# Side-chain changes in a minibinder designed against a DNA methyltransferase

The target was a DNA methyltransferase, possibly a single domain of it, with the sequence: MAKRYQIILADPPWCYGSRGARGGKFGELDYSSMTISDMCRMDVESIASPVAHLYMWVTSPFLADCHAVASAWGFKQFIRCEKVWGKVKESGARHGVCGPHGMSDCEFLLLFARGGKTTSMYNGKKRNQYQLEKLPFTGKHSEKPDEFRDMIDHKYVDGLSKLEMFARYSVEGWDVFGNEAPNSITIETKPC

The starting design was a 64-residue minibinder: SGLEIMIAATEEQIAALRAEIAEDEANPDGGVTEEEKRRKRRMLEIEIIELQVFIEFLQAALNQ

Co-folded model of the target and the binder:
Amino acid sequence: MAKRYQIILADPPWCYGSRGARGGKFGELDYSSMTISDMCRMDVESIASPVAHLYMWVTSPFLADCHAVASAWGFKQFIRCEKVWGKVKESGARHGVCGPHGMSDCEFLLLFARGGKTTSMYNGKKRNQYQLEKLPFTGKHSEKPDEFRDMIDHKYVDGLSKLEMFARYSVEGWDVFGNEAPNSITIETKPC
Amino acid sequence: SGLEIMIAATEEQIAALRAEIAEDEANPDGGVTEEEKRRKRRMLEIEIIELQVFIEFLQAALNQ
């Protein structure tokens, strides 16, 4: 039986404007840069546990689209904005202004769910109370700070199956799928 | 729309947090210190403010 994941963390390669990189094959997806339609075609539902959480990184221009992508992946319930990454310079000085009119470098970690009572997966430890996390942006790797994955791990009982989609490297305790990682799994494409 | 769904869900979270503050005030727990009560209330109030900021981002996206 194919492995099914209870916790999925995804950093989709959101494509601005009409630009999209395609592999040039019929029905094949290029995971280095994807349109909204391309993302919706990934068959994430088939590898998700019937009761599962999806954490999705979203930038401001794609807030209007992210619910549709999560729903296409089988995660129809939006739970909350779990974290906001307020990017700062390594000195701790503000990289940008957080607010509806000024924070171009603010990124959102949104939580979606599928299935019944997903709270049974929590270990009962005190949840992080603050959404805004001011963490450095170096610009070198386009990576999200590892602290966010650690915050996710802290919330759950041991032994859950975990997948990082669009991963750049392997991390202990998480299976990975991405262009830059030694993939643990294959994700199929839905027919149009 | 997905934005409207997320706004509504976030408004429900804010309402639940406000209800928790009101419940704590109406039914004090004598087993916790006054400092613990103040810390919890401040944390709940900060969470509400941060959710209100998130709603502002969603509303800005909706108005584009």
């Amino acid at each position: 039986m194919a492995k099914r994941y209870q916790i999925i963390l995804a950093d989709p390669p959101w494509c601005y404007g009409s630009r999209g990189a395609r592999g040039g094959k019929f029905g094949e997806l290029d995971y280095s840069s994807m349109t909204i339609s391309d993302m919706c075609r990934m068959d994430v539902e088939s590898i998700a546990s019937p009761v599962a959480h999806l954490y999705m990184w979203v930038t401001s221009p794609f807030l209007a689209d992210c619910h549709a992508v999560a729903s296409a992946w089988g995660f129809k319930q939006f739970i909350r904005c779990e974290k906001v990454w307020g990017k700062v310079k390594e000195s701790g000085a503000r990289h940008g202004v957080c607010g509806p009119h000024g924070m171009s470098d603010c990124e959102f970690l949104l939580l979606f769910a599928r299935g019944g009572k997903t709270t049974s997966m929590y270990n009962g430890k005190k949840r992080n109370q603050y959404q805004l996390e001011k963490l450095p942006f170096t610009g070198k790797h386009s990576e999200k700070p590892d602290e966010f994955r650690d915050m996710i791990d802290h919330k759950y009982v041991d032994g859950l199956s975990k997948l990082e989609m669009f991963a750049r490297y392997s991390v202990e305790g998480w299976d990975v799928f991405g262009n830059e990682a030694p993939n643990s799994i294959t994700i199929e494409t839905k027919p149009c | 729309s997905g934005l409207e769904i997320m706004i509504a869900a976030t408004e429900e979270q804010i309402a639940a947090l406000r209800a928790e503050i009101a419940e704590d005030e109406a039914n004090p727990d004598g087993g916790v210190t006054e400092e613990e009560k103040r810390r919890k209330r401040r944390m709940l109030e900060i969470e509400i403010i941060e959710l209100q900021v998130f709603i502002e981002f969603l509303q800005a996206a909706l108005n584009q």

The site combined a target helix (Leu63, Ala64, Cys66, His67), neighbouring strands (Phe78 to Cys81, Phe108, Leu110) and a loop carrying Tyr130 and Gln131. The binder's first helix lay against the target helix and the Phe78 strand, while its second ran from the loop across the strands to Leu63.

None of these binders was made or assayed; all structures and binding outcomes were computed. Each candidate was built on, and compared with, the best design so far, called the template. All changes were made in the binder.

## 1. Leu51Lys

Leu51, in the second helix, rested against the target's Gln131. In the Leu51Lys variant, the predicted association with the target was stronger than in the starting design, and this candidate became the template. The lysine only grazed Gln131, and the binder's Gln13 no longer lay against the target's Arg80. These contacts did not explain the gain, although a flexible, charged side chain may have been easy to accommodate beside a polar loop.

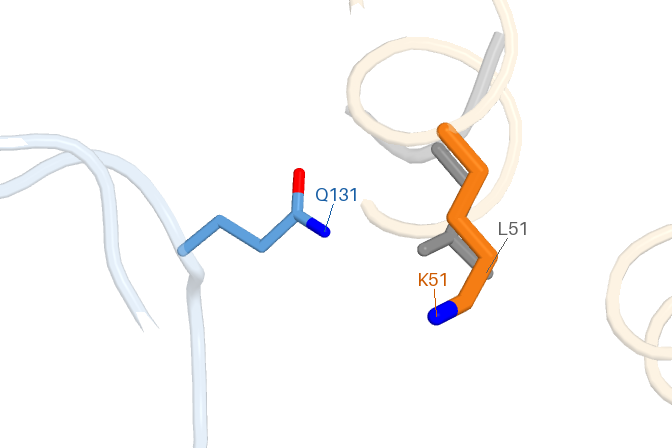
Leu51Lys beside Gln131, with the old side chain in gray, the new one in orange and the target in blue. Here and below, any dashes link polar atoms that lie close in one sampled model; the text follows the consensus of the predictions, so the two can differ.

## 2. Ala9Pro

Ala9, in the first helix, sat against the target's Phe78. Introduced into the template, Ala9Pro produced a large loss in predicted binding. The binder could no longer be placed reliably on the target. Proline lacks the amide hydrogen needed for helical hydrogen bonding, and its ring probably fitted poorly where a methyl group had sufficed.

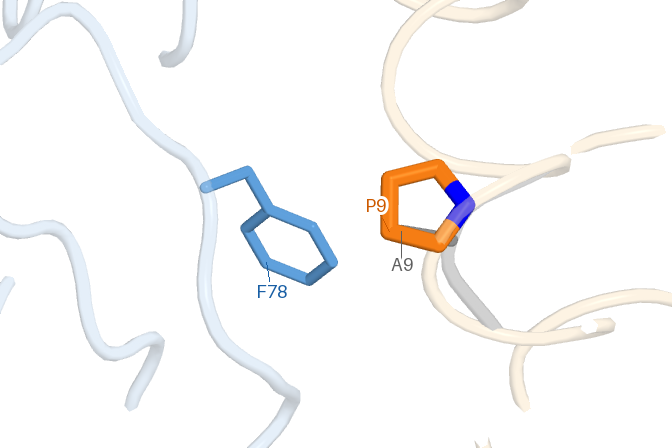
Ala9Pro near the target's Phe78, overlaid on the template's pose.

## 3. Phe54Tyr

Phe54, in the second helix, nestled among the target's Phe78, Cys81, Phe108 and Leu110. Against the template, the computed outcome of Phe54Tyr was strongly negative for binding. No dependable binding geometry emerged. Tyrosine adds only a hydroxyl, which suggested a closely fitted, nonpolar pocket with neither room nor a hydrogen-bonding partner for it.

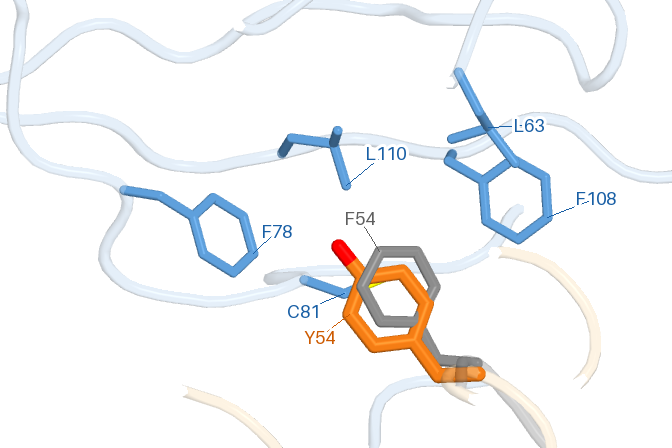
Phe54Tyr among the target's Phe78, Cys81, Phe108 and Leu110, overlaid on the template's pose.

## 4. Met6Val/Thr10Leu/Phe54Val

In the first helix, Met6 lay across the target's Cys66, His67 and Phe78, and Thr10 just brushed Phe78; Phe54 occupied the nonpolar pocket. In the Met6Val/Thr10Leu/Phe54Val variant, predicted binding was far weaker than in the template. Its position on the target was uncertain. Valine is short and a mediocre helix former, so it may have left gaps at both 6 and 54, but the three effects could not be separated.

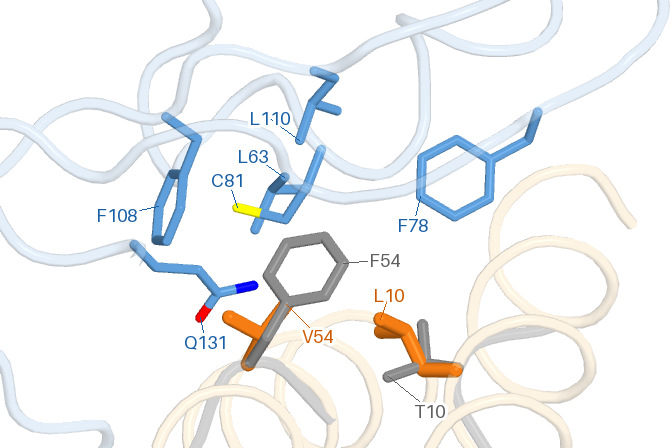
Phe54Val and Thr10Leu near the target's Phe78, Phe108 and Leu110, overlaid on the template's pose.

## 5. Leu17Tyr/Ile46Val/Phe54Leu

Leu17, in the first helix, had no persistent contact with the target. Ile46, in the second, leaned on the target's Tyr130, and Phe54 filled the pocket. Together, these changes produced a steep fall in predicted binding. No trustworthy complex was obtained. Shrinking two hydrophobic contact residues was a plausible cause, although the tyrosine could also have contributed.

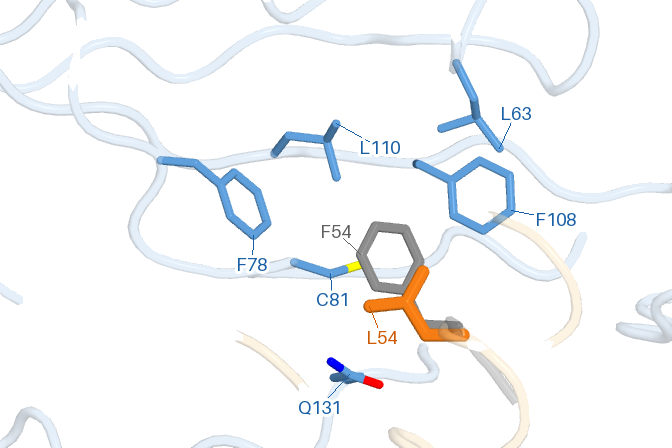
Phe54Leu facing the target's Phe78, Cys81 and Phe108, overlaid on the template's pose.

## 6. Phe54Leu

Here Phe54, with its contacts to the target's Phe78, Cys81, Phe108 and Leu110, was changed alone. The computed outcome of Phe54Leu was strongly negative relative to the template. The binder again lacked a well-defined placement, so this change was enough to account for the previous result. Hydrophobicity alone appeared insufficient: the pocket probably required the size and flat shape of a phenyl ring.

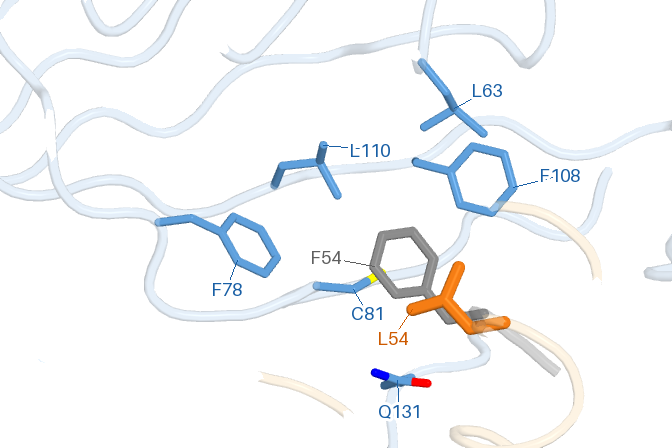
Phe54Leu among the target's Leu63, Phe78, Phe108 and Leu110, overlaid on the template's pose.

## 7. Glu20Leu/Glu50Arg/Phe57Trp

Glu20, in the first helix, made no lasting target contact. In the second helix, Glu50 lay against the target's Tyr130 and Gln131 and hydrogen-bonded to the backbone of Gln131 and Leu132, while Phe57 met the target's Phe108. In this variant, the modelled association was much weaker than in the template. Its docking was unresolved. Arginine and tryptophan both added bulk at the interface and may have crowded it, but neither was examined alone.

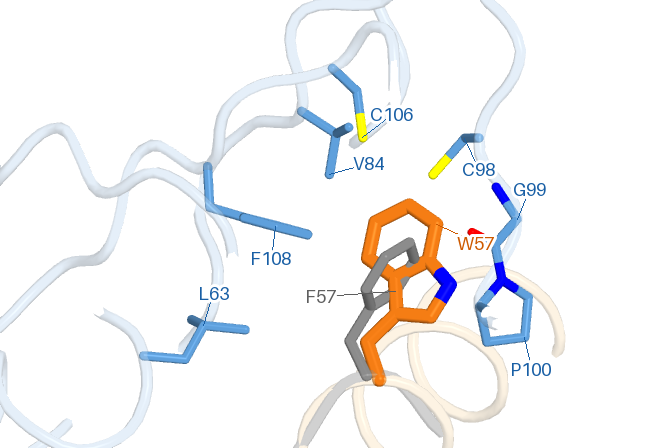
Phe57Trp near the target's Leu63, Cys98 and Phe108, overlaid on the template's pose.

## 8. Leu17Ile

Leu17 stood in the first helix without a steady partner on the target. Introduced into the template, Leu17Ile produced essentially no change in predicted binding and was not retained. The isoleucine likewise stayed clear of the target, and a new contact between the binder's Phe57 and the target's Met103 brought no evident benefit. Exchanging isomers outside the interface presumably altered little.

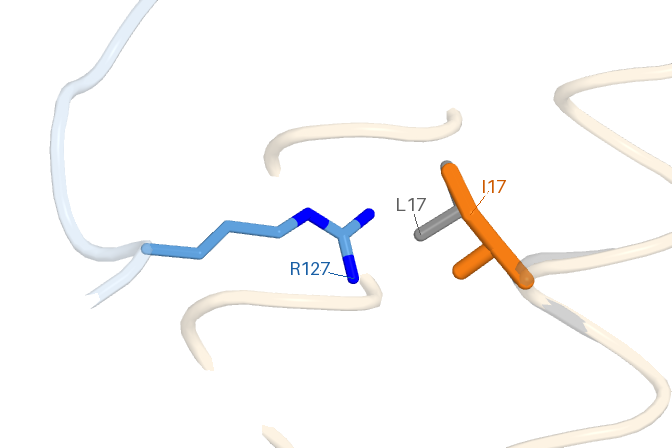
Leu17Ile, shown with the target's Arg127.

## 9. Glu47Phe/Glu50Phe/Phe57Thr

In the template, Glu47 of the second helix formed a salt bridge with the target's Arg127, rather than with Arg80 as at the start. Glu50 bonded to the backbone of the target's Gln131 and Leu132, and Phe57 touched its Phe108. Compared with the template, the computed outcome was heavily negative. No credible arrangement of the complex was found. Two rigid rings may have been too bulky beside the loop, while threonine offered Phe108 much less nonpolar surface.

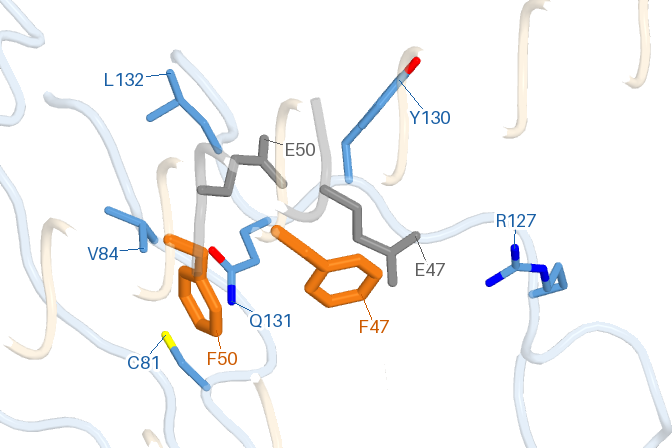
Glu50Phe and Glu47Phe near the target's Arg127, Gln131 and Leu132, overlaid on the template's pose.

## 10. Glu50Phe/Phe54Leu/Phe57Asn

These positions lay on successive turns of the second helix, with Glu50 at the target's Gln131 loop, Phe54 in the pocket and Phe57 on the target's Phe108. In the triple variant, predicted binding was far weaker than in the template. The binder found no settled position. Because Phe54Leu had been as damaging alone, little could be inferred about the other two changes.

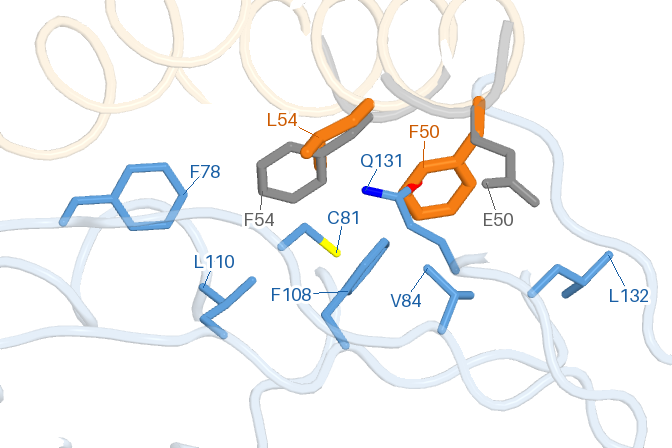
Glu50Phe and Phe54Leu near the target's Cys81, Phe108 and Leu132, overlaid on the template's pose.

## 11. Ile5Gln/Met43Ala/Glu56Asp

Ile5, in the first helix, rested on the target's His67. In the second helix, Met43 lay on the target's Tyr130, and Glu56 had no stable target contact. Introduced together, the changes produced a clear loss in predicted binding. Gln5 gained a hydrogen bond to His67, Ala43 scarcely reached Tyr130, and Asp56 remained unengaged. An exposed hydrogen bond competes with water, and this one probably did not repay the lost hydrophobic contact.

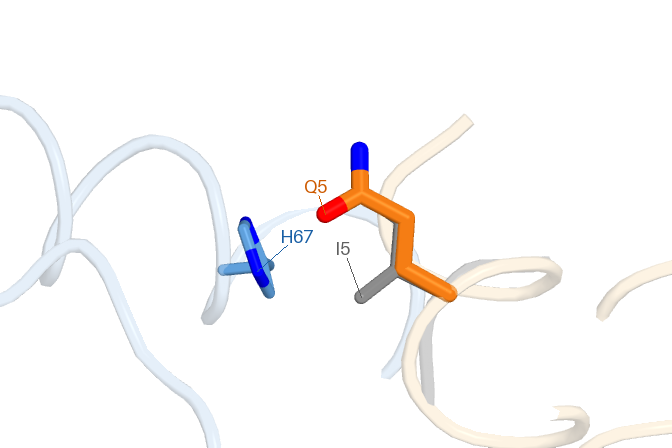
Ile5Gln beside the target's His67.

## 12. Glu56Tyr

Glu56 adjoined Phe57 in the second helix but did not consistently touch the target. Against the template, the computed outcome of Glu56Tyr was severely negative. The binding mode became indeterminate, which no lost contact could explain. The large ring may have interfered with the target's nearby Pro100 and His101, or the negative charge may have mattered.

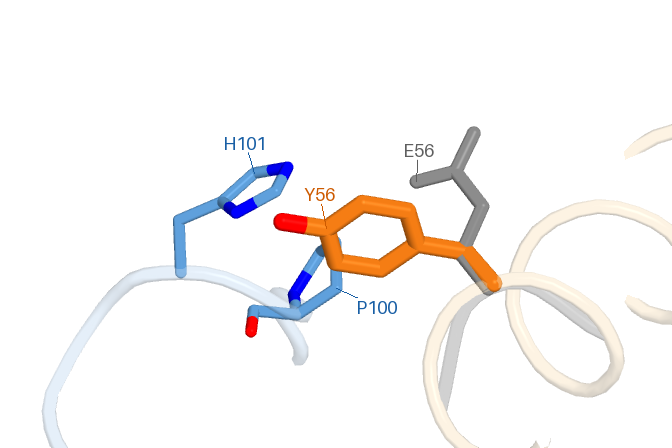
Glu56Tyr near the target's Pro100 and His101, overlaid on the template's pose.

## 13. Ala9Glu

The methyl group of Ala9 met the ring of the target's Phe78. In the Ala9Glu variant, the predicted association was much weaker than in the template. The complex could not be modelled with confidence. Glutamate is comfortable in helices, so size and charge against an aromatic surface were the likelier problems. Together with the proline result, this pointed to a need for a small, helix-compatible residue.

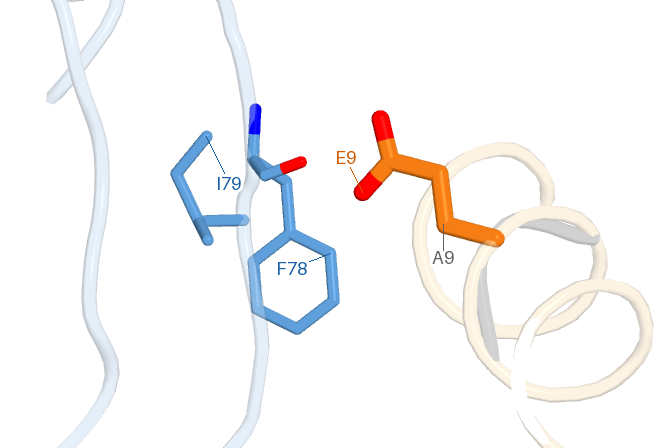
Ala9Glu near the target's Phe78 and Ile79, overlaid on the template's pose.

## 14. Glu56Asp

Glu56, which lacked a regular target partner, was now shortened on its own. Introduced into the template, Glu56Asp produced no appreciable change in predicted binding, and the template was kept. Asp56 also made no steady contact; unlike tyrosine, it preserved the charge and added no bulk. The loss in candidate 11 therefore probably arose from Ile5Gln, Met43Ala or both.

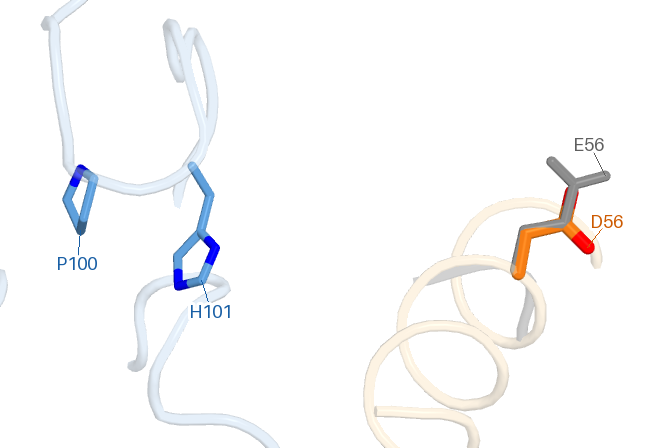
Glu56Asp near the target's Pro100 and His101.

## 15. Glu20Lys/Lys51Leu/Phe54Met

Glu20 was not engaged with the target, Lys51 skimmed the target's Gln131, and Phe54 sat in the pocket. Relative to the template, the computed outcome of these changes was strongly negative. No convincing placement remained. Leucine at 51 had been compatible with the starting complex, so suspicion fell mainly on methionine, a flexible substitute for the phenyl ring, although Glu20Lys could not be excluded.

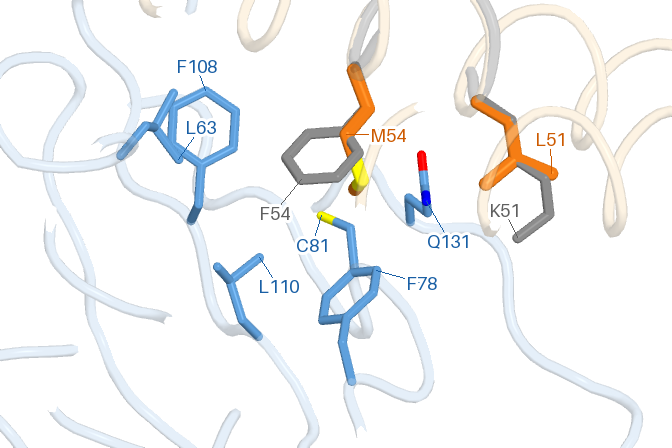
Phe54Met and Lys51Leu near the target's Phe78, Phe108 and Gln131, overlaid on the template's pose.

## 16. Glu47Ser

Glu47 was paired with the target's Arg127 in a salt bridge. In the Glu47Ser variant, predicted binding was stronger than in the template, which this candidate replaced. Ser47 gave up the bridge and only lightly touched the target's Gln129, so new contacts did not account for the gain. Exposed salt bridges often contribute little, and a smaller side chain may have fitted more easily beside the loop.

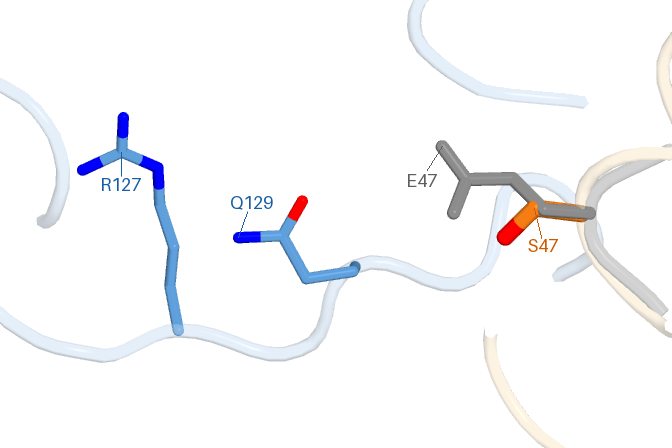
Glu47Ser near the target's Arg127 and Gln129.

## 17. Ile46Glu/Glu50Ala/Lys51Leu

All three positions faced the target's loop: Ile46 lay on Tyr130, Glu50 bonded to the backbone of Gln131 and Leu132, and Lys51 grazed Gln131. Introduced into the template, the changes produced a gain in predicted binding and were carried forward.

The binder shifted on the target. Glu46 formed a salt bridge with Lys134, Ala50 fitted against Val84 and Leu132, and the restored Leu51 met Cys81 and Gln131. The binder's Gln13 moved its hydrogen bond from the backbone of Ile79 to that of Cys81 and regained contact with Arg80, while its Leu44 reached Tyr130. The binder's Ile5 left His67, and its Met43 left Gln129. A small residue at 50 may have let the helix settle closer, consistent with the losses in candidates carrying arginine or phenylalanine there, but no single change could be credited.

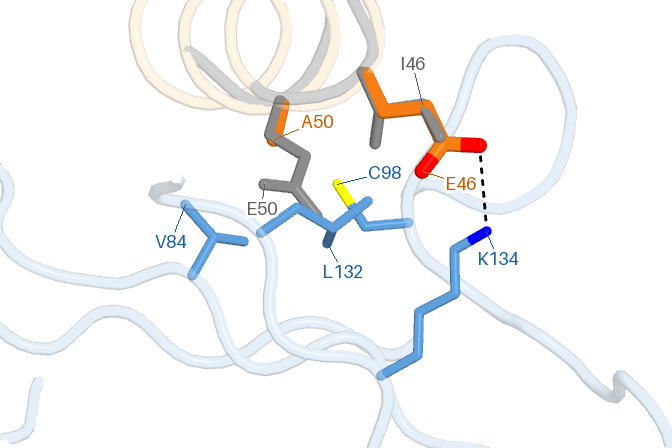
Glu50Ala and Ile46Glu near the target's Val84, Leu132 and Lys134, with the earlier binder overlaid on the new pose.

## 18. Met6Tyr/Ser47Phe/Leu51Tyr

Met6 lay across the target's Cys66, His67 and Phe78. In the shifted template, Ser47 touched the target's Gln131 and hydrogen-bonded to the backbone of Gln131 and Leu132, while Leu51 met Cys81 and Gln131. The computed outcome of the three changes was strongly negative. The binder had no reliable orientation. Three aromatic rings probably overfilled the interface, and phenylalanine could not reproduce the serine's hydrogen bonding, though the individual effects were unknown.

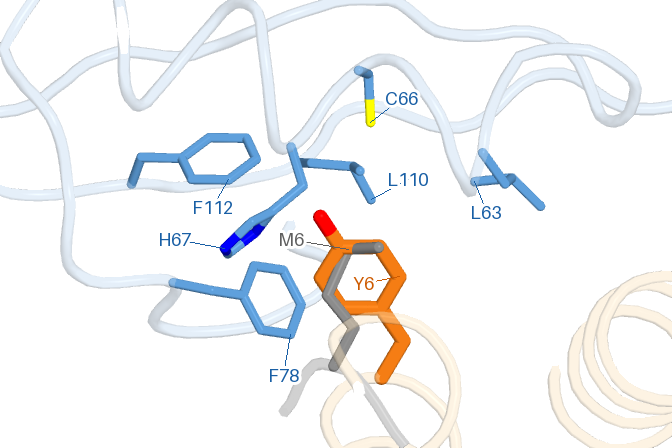
Met6Tyr among the target's Leu63, Cys66, His67 and Phe78.

## The final design and the preferences of the site

The best design overall was candidate 17: SGLEIMIAATEEQIAALRAEIAEDEANPDGGVTEEEKRRKRRMLEESIIALQVFIEFLQAALNQ

It differed from the start by Ile46Glu/Glu47Ser/Glu50Ala, position 51 having returned to leucine. Its predicted binding was far better than that of the starting design, and its interface was modelled with confidence.

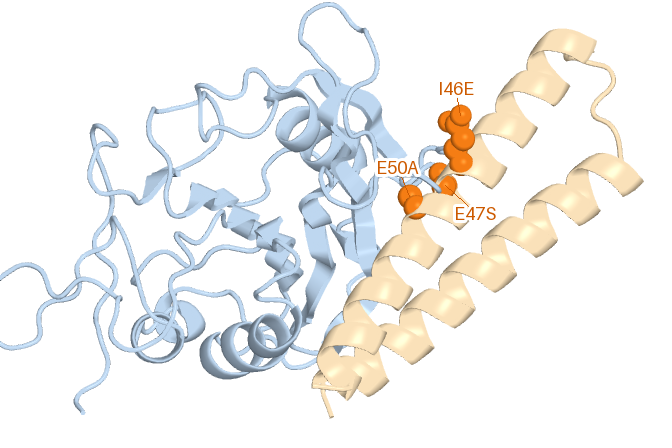
The final complex, with the target in pale blue, the binder in pale orange and the side chains that differ from the start as orange spheres.

The predictions favored a hydrophobic centre built on the binder's Phe54, which finally lay among the target's Leu63, Cys81, Phe108 and Leu110. Phe57, Leu58 and Val53 extended this patch over the target's Leu63 and Met103. On the first helix, Ala9 and Met6 covered the target's Phe78, and Gln13 bonded to the strand backbone. The evidence for keeping Met6 and Phe57 came only from combined changes.

Near the target's loop, the predictions favored small residues: serine at 47 for backbone hydrogen bonds and alanine at 50 against Val84 and Leu132. These were flanked by a glutamate at 46 facing Lys134, a leucine at 51, and nonpolar Met43 and Leu44 on Tyr130. The choices at 46, 50 and 51 were supported only as a set.

The predictions argued against replacing Phe54, even with tyrosine or leucine, against proline or glutamate at 9, and against tyrosine at 56. Less directly, they also disfavored bulky side chains at 47 and 50.